Designing a nanobody against a bacterial DUF5615 domain-containing protein

The chemical problem at this site on a bacterial DUF5615 domain-containing protein was its mixed surface. Leucine, alanine and proline lay close to aspartate, glutamate and arginine, so a binder had to cover nonpolar groups without stranding charged ones away from water. Nothing here was measured: all structures and binding outcomes are computed predictions.

Target sequence: MRLLIDAQLSGRRIARPLLLDGHDVLALSDRPDLDGLADPGVLALAVAEDRILVTRNSRDFSPLLREWAEAGRAHAGCVLIWTFRGSDYGPIIEGLRRLLAERPEQSAWRDLTIAL

Starting nanobody: QLQLVESGGGLVQPGGSLRLSCEASGFLVSDALTGWYRQAPGKQRELVAYILADGMTVYADSVKGRFTISRDNAKNTVYLQMNSLRPEDTAIYYCAKFGGGRYRSGSIYWGKGTPVTVSS

Numbering runs sequentially along each chain, not by an antibody scheme. Substituted residues always belong to the binder, and target residues are labelled as such. A script made each design from the best one so far, the current lead, beginning with the starting nanobody.

1. Ile108 to Leu changed a CDR3 residue that rested against target Asp33 and Leu34. The binder was predicted to bind about as before, so the lead stayed. Leu108 kept target Asp33 but lost target Leu34, while the backbone of binder Arg102 gained a hydrogen bond to target Arg2. An equally large nonpolar side chain seemed an adequate replacement.

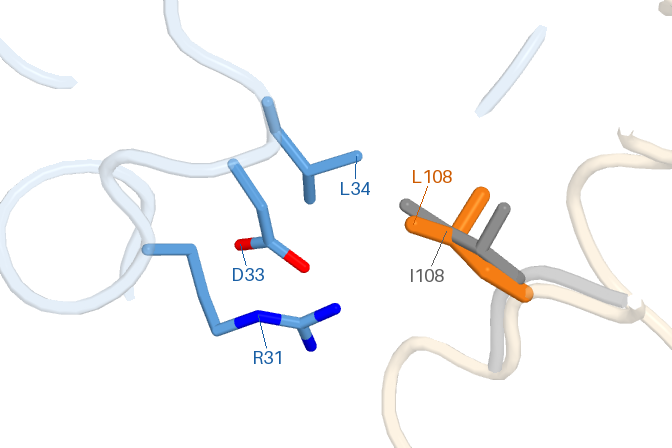
Ile108 to Leu, with the old side chain in gray, the new one in orange, and target Arg31, Asp33 and Leu34 in blue. These views use one predicted model apiece and draw its polar contacts as dashes; the text counts only contacts that most of the models share.

2. Leu52 to Phe, Phe98 to Tyr and Tyr103 to Gly came together. Leu52 in CDR2 had covered target Pro40 and Ala44; in CDR3, Phe98 had met target Leu34 and Tyr103 had no steady partner. Against the current lead, predicted binding was far worse. No reliable complex emerged, and although crowding at position 52 was plausible, no substitution could be singled out.

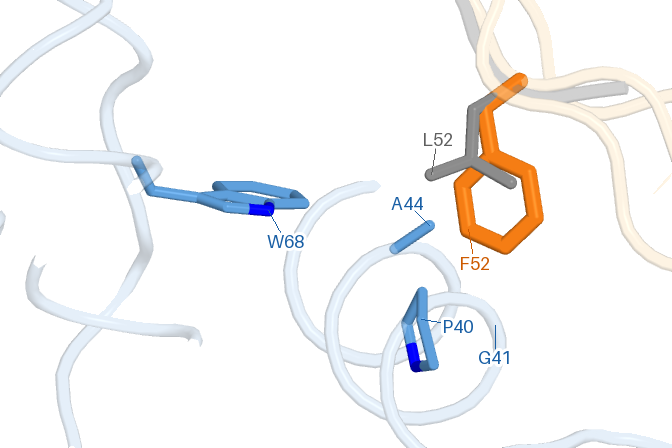
Leu52 to Phe, overlaid on the earlier pose near target Pro40, Gly41, Ala44 and Trp68.

3. This design combined Met56 to Phe, Gly100 to Ser and Ile108 to Val. Met56 in CDR2 had touched target Pro40, Gly100 in CDR3 had grazed target Ala48 and Glu49, and Ile108 had covered target Asp33 and Leu34. The predicted effect was much weaker binding. The binder could not be placed with confidence, leaving the cause unresolved.

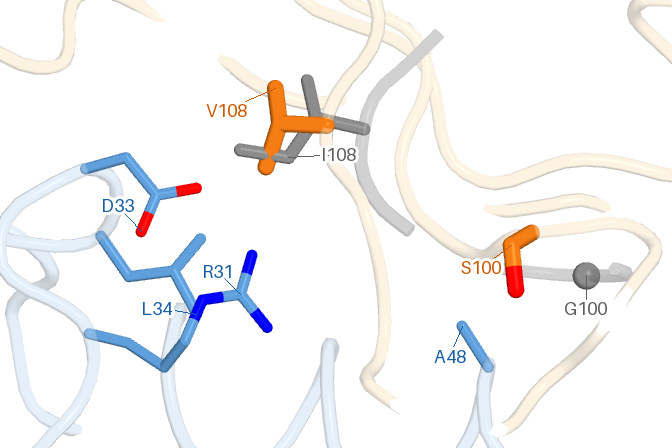
Ile108 to Val and Gly100 to Ser, with target Arg31, Asp33, Leu34 and Ala48.

4. Ile108 to Thr put a smaller, polar residue at the contact with target Asp33 and Leu34. Introducing it gave looser predicted binding. Thr108 only brushed those residues and target Arg31. The lost packing apparently outweighed a new backbone hydrogen bond from binder Gly100 to target Glu49 and a salt bridge from binder Arg102 to target Asp50.

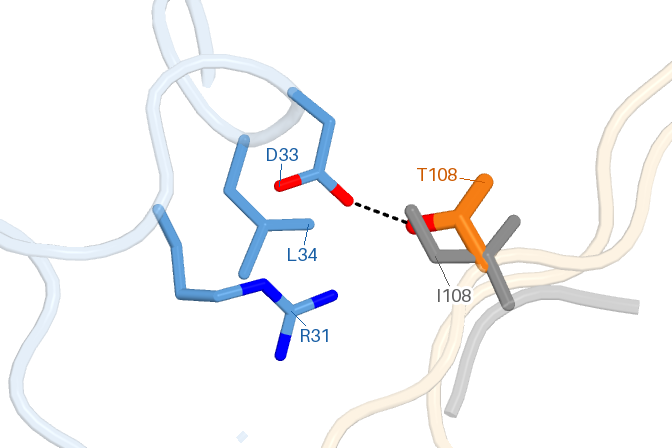
Ile108 to Thr beside target Arg31, Asp33 and Leu34.

5. Ile108 to Arg brought a positive charge to the same spot on target Asp33 and Leu34. The binder was now expected to bind far less readily, and no dependable pose was found. Despite the nearby aspartate, a long charged chain probably could not replace compact nonpolar packing.

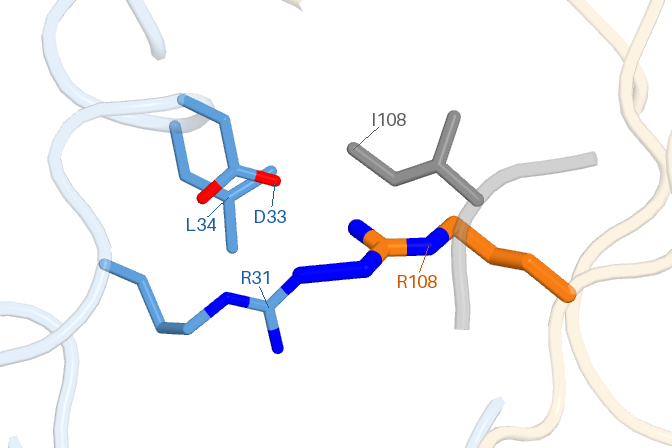
Ile108 to Arg beside target Arg31, Asp33 and Leu34.

6. Asp54 to Ser and Met56 to Ser in CDR2 accompanied Ser107 to Asp in CDR3. Asp54 had formed a salt bridge with target Arg73, Met56 had leaned on target Pro40, and Ser107 had skimmed target Glu49. The prediction fell far below the current lead, with no trustworthy interface. Shortening the CDR2 side chains may have removed useful contacts, but this design could not separate the effects.

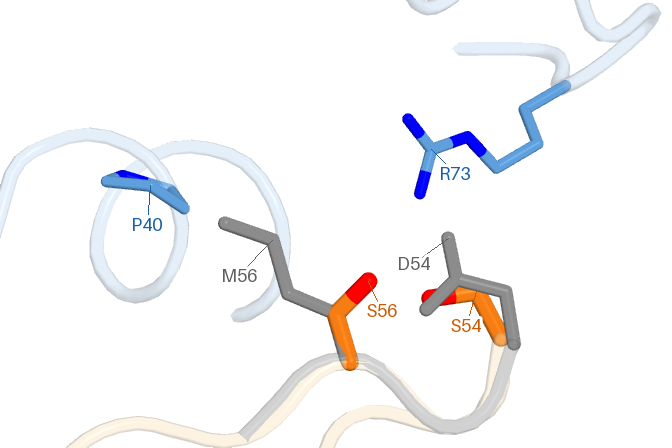
Asp54 to Ser and Met56 to Ser, overlaid on the earlier pose near target Pro40 and Arg73.

7. Gly99 to Arg, Ser105 to Asn and Ile108 to Asp all fell in CDR3. Gly99 had grazed target Ala48 and Glu49, Ser105 had hydrogen-bonded to target Asp24 and Arg51, and Ile108 had met target Asp33 and Leu34. The expected result was much weaker binding, without a settled pose. Repulsion between binder Asp108 and target Asp33 was one possible contributor.

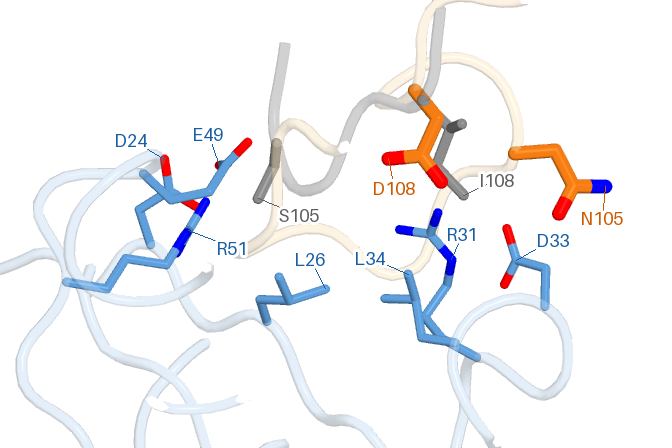
Ile108 to Asp and Ser105 to Asn, overlaid on the earlier pose near target Asp24, Asp33, Leu34 and Arg51.

8. Gly99 to His added a ring where the binder had lightly touched target Ala48 and Glu49. With it came much looser modelled binding and no reliable placement. The position may lack room for a large side chain, or the loop may need glycine's backbone freedom; either would also fit design 7.

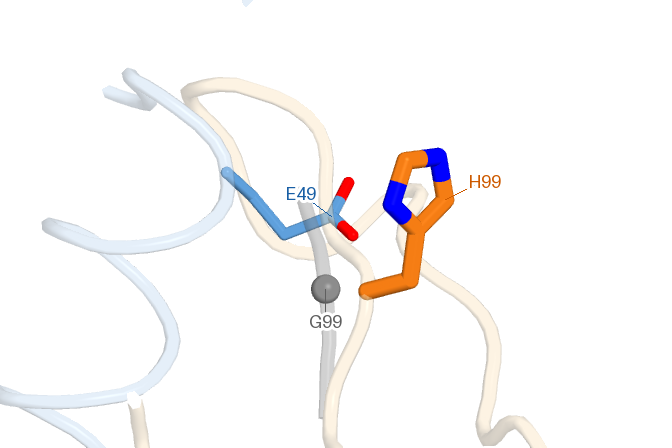
Gly99 to His, overlaid on the earlier pose near target Glu49.

9. Leu52 to Tyr altered the residue lying over target Pro40 and Ala44. The binder was predicted to engage far less readily, and its position became uncertain. Together with the phenylalanine in design 2, this suggested that an aromatic ring fitted poorly against that stretch of target helix.

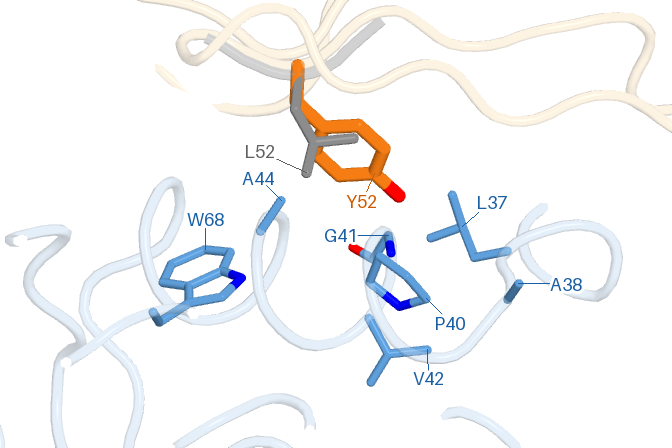
Leu52 to Tyr, overlaid on the earlier pose near target Leu37, Pro40, Gly41, Ala44 and Trp68.

10. Ile108 to Gln offered an amide in place of the hydrocarbon against target Asp33 and Leu34. Relative to the current lead, computed binding was far worse, with no credible pose. As with threonine and arginine, a polar replacement seemed unable to do isoleucine's job.

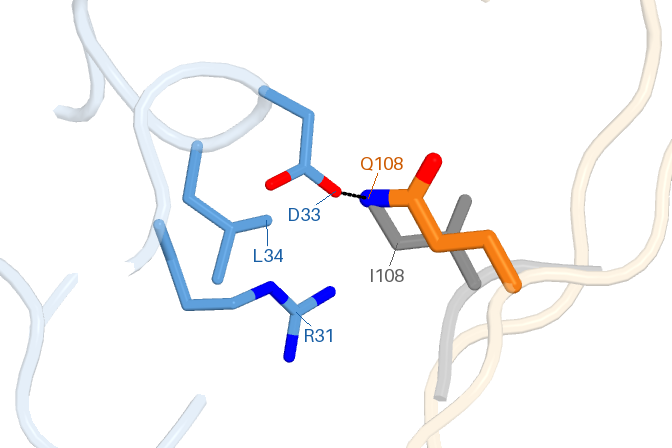
Ile108 to Gln beside target Arg31, Asp33 and Leu34.

11. Ser107 to Asp, this time alone, changed a residue at the fringe of target Glu49. The predicted effect was much stronger binding, and this became the current lead. Asp107 only grazed target Arg31, but target Glu49 gained a hydrogen bond from the backbone of binder Gly100 and packing from binder Arg104. Charge attraction or a better-seated CDR3 might explain the gain. In hindsight, design 6 probably suffered from one or both of its serines.

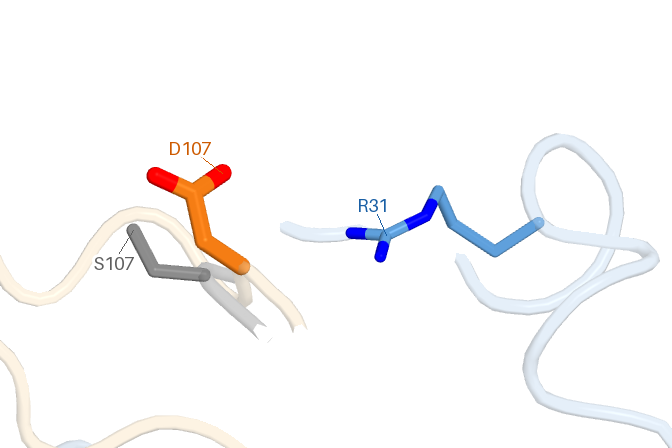
Ser107 to Asp beside target Arg31.

12. Tyr50 to Arg replaced a CDR2 residue that lay against target Leu37 and Gly41 and hydrogen-bonded to the backbone of target Ala38. Introducing it loosened predicted binding greatly and left no dependable complex. Arginine can donate hydrogen bonds, but presumably could not reproduce the ring's fit.

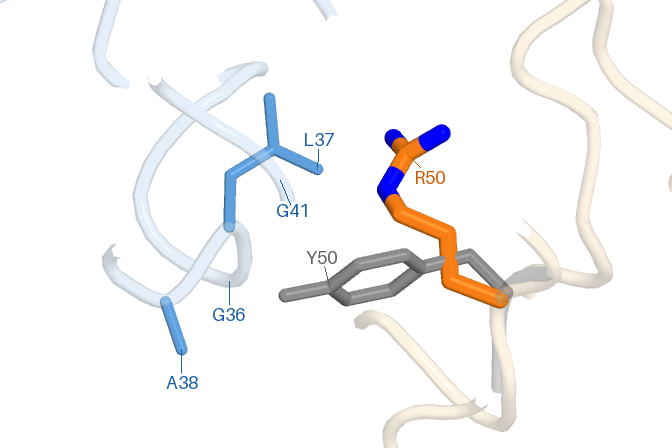
Tyr50 to Arg, overlaid on the earlier pose near target Gly36, Leu37, Ala38 and Gly41.

13. Gly106 to Glu changed a CDR3 residue whose backbone hydrogen-bonded to target Arg31 and Glu49. The binder was expected to bind far less readily and could not be positioned reliably. A side chain may have disrupted that close backbone approach, and its charge may have repelled target Glu49.

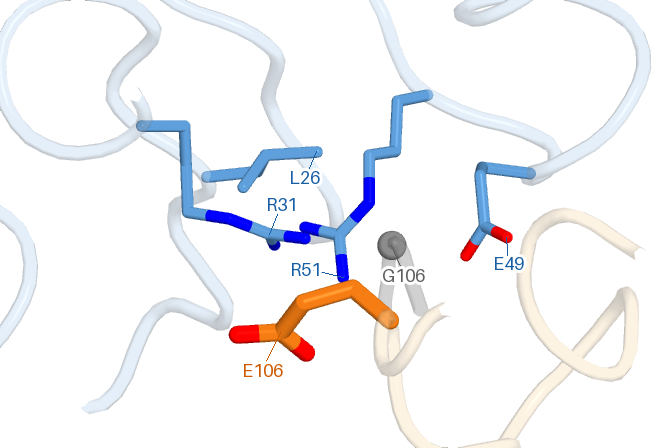
Gly106 to Glu with target Leu26, Arg31, Glu49 and Arg51.

14. Asp54 to Tyr exchanged the salt-bridge partner of target Arg73 for an aromatic residue. Predicted binding was better than the current lead's, so the substitution was carried forward. Tyr54 lay against both target Trp68 and Arg73. Broader packing plausibly outweighed the salt bridge, since such pairs often contribute little when exposed to water.

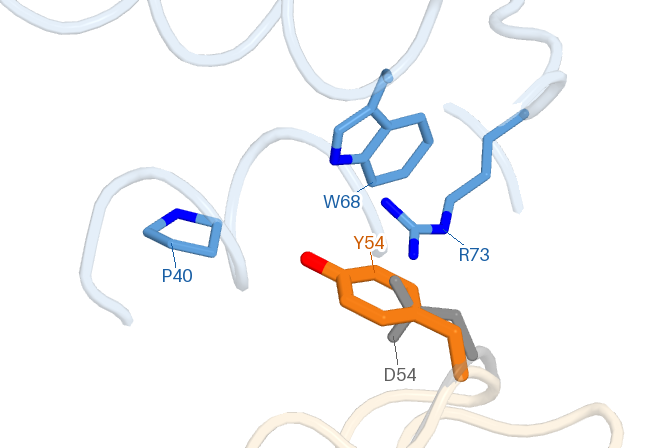
Asp54 to Tyr with target Pro40, Trp68 and Arg73.

15. Asp31 to Thr and Leu33 to Ile in CDR1 came with Met56 to Trp. Asp31 had no steady partner, Leu33 had covered target Ala44 and Leu45, and Met56 had touched target Pro40. The expected effect was much weaker binding. Yet Ile33 kept its partners, Trp56 reached target Pro40, Leu64 and Glu67, and new hydrogen bonds joined binder Tyr54 to target Trp68 and the binder Ser105 backbone to target Arg31. The contacts did not explain the loss.

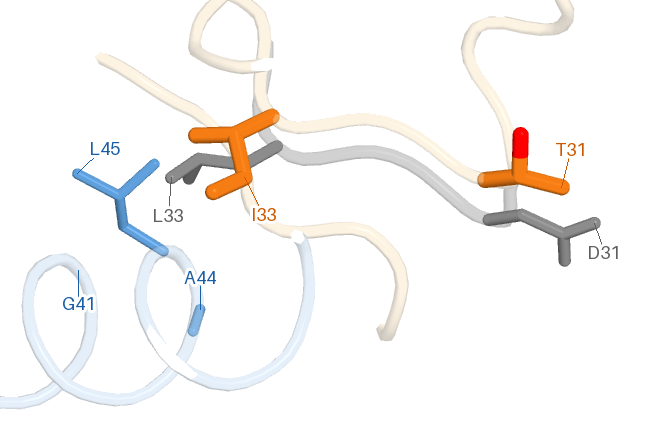
Leu33 to Ile and Asp31 to Thr, with target Gly41, Ala44 and Leu45.

16. Leu52 to Trp, Tyr54 to Gln and Ser105 to Arg were combined. Leu52 had covered target Pro40 and Ala44, Tyr54 had met target Trp68 and Arg73, and the Ser105 backbone had hydrogen-bonded to target Glu49. Together they gave far looser predicted binding and no secure pose. Another ring at position 52 was a suspect, though its effect was not isolated.

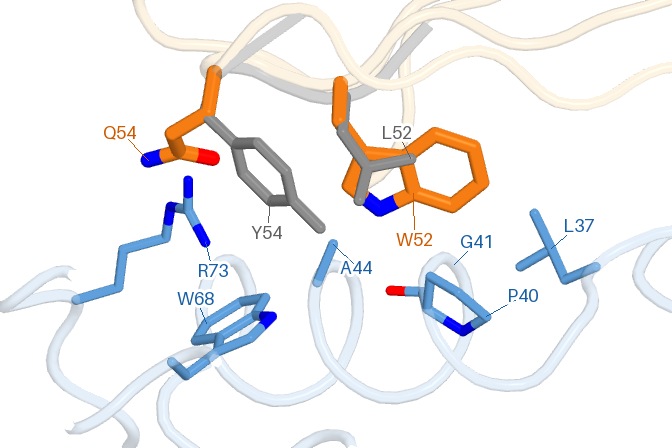
Leu52 to Trp and Tyr54 to Gln, overlaid on the earlier pose near target Pro40, Ala44, Trp68 and Arg73.

17. Leu33 to Ile and Met56 to Trp returned, now with Val58 to Gly in CDR2. Leu33 had covered target Ala44 and Leu45, Met56 had touched target Pro40, and Val58 had grazed target Ala38. The binder was predicted to bind more readily and became the current lead. Ile33 and Trp56 kept those partners, while Gly58 had no steady contact. Target Gly41 now met binder Leu52 instead of Tyr50, and binder Phe98 lost a contact with target Leu37. The contrast with design 15 suggested that Thr31 had hurt, that Gly58 helped, or both.

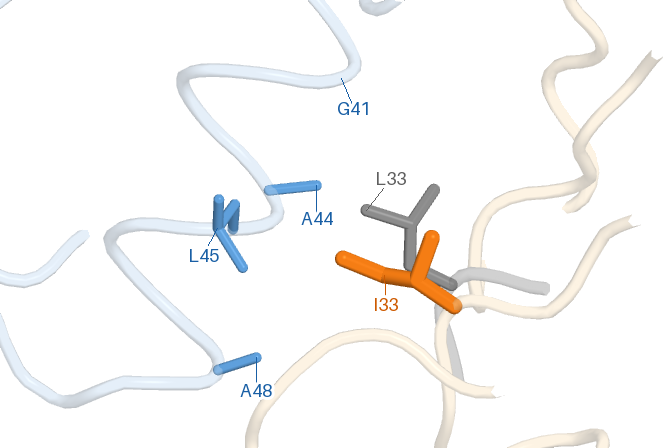
Leu33 to Ile with target Gly41, Ala44, Leu45 and Ala48.

18. Tyr50 to Ile replaced the side chain that touched target Leu37 and hydrogen-bonded to the backbone of target Ala38. Against the current lead, modelled binding was far worse, with no convincing pose. Since arginine had also fared badly, the position probably needed tyrosine's flat ring, its hydroxyl, or both.

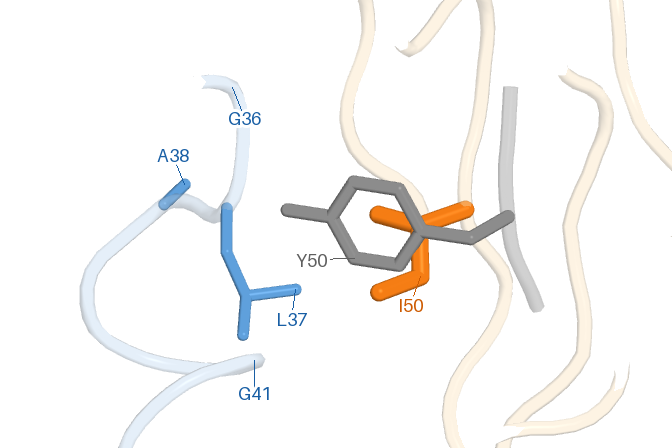
Tyr50 to Ile with target Gly36, Leu37, Ala38 and Gly41.

19. Ile33 to Leu, Tyr54 to Ser and Trp56 to Gly came together. Ile33 had covered target Ala44 and Leu45, Tyr54 target Trp68 and Arg73, and Trp56 target Pro40. The computed effect was much weaker binding. Leu33 kept its partners, but Ser54 scarcely reached target Arg73, Gly56 made no steady contact, and binder Leu52 lost target Gly41 and Ala44. Loss of CDR2 packing was the simplest explanation.

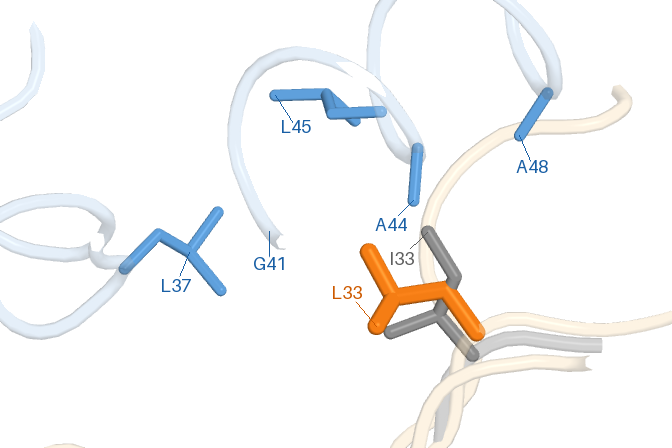
Ile33 to Leu with target Leu37, Gly41, Ala44, Leu45 and Ala48.

Design 17 was the best overall, with a confidently modelled interface and far better predicted binding than the start. It carried Leu33 to Ile, Asp54 to Tyr, Met56 to Trp, Val58 to Gly and Ser107 to Asp.

Final sequence: QLQLVESGGGLVQPGGSLRLSCEASGFLVSDAITGWYRQAPGKQRELVAYILAYGWTGYADSVKGRFTISRDNAKNTVYLQMNSLRPEDTAIYYCAKFGGGRYRSGDIYWGKGTPVTVSS

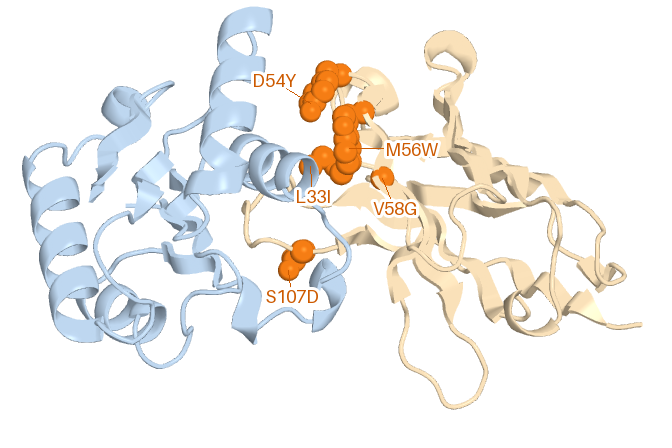
The final complex, with the target in pale blue, the binder in pale orange and side chains that differ from the start as orange spheres.

The predictions favored a binder with aliphatic side chains on the target's nonpolar patches: Ile or Leu at position 33 against target Ala44 and Leu45, Leu52 against target Pro40, Gly41 and Ala44, and Ile or Leu at 108 against the target's Asp33 region. Aromatics suited other binder positions, with Tyr50 on target Leu37 and Ala38, and Tyr54 on target Trp68 and Arg73. Binder Trp56 covered target Pro40, but was favored only in combination with Ile33 and Gly58. Binder Phe98 and framework Tyr37 and Leu47 also contacted the target stretch from Asp33 to Leu37, though none was varied alone.

In CDR3, the predictions favored Asp107 and a backbone able to hydrogen-bond to target Arg2, Arg31, Glu49 and Arg51, with glycine retained at binder positions 99 and 106. They argued against aromatic rings at 52, polar or charged residues at 108, replacing Tyr50, and trimming positions 54 and 56 together.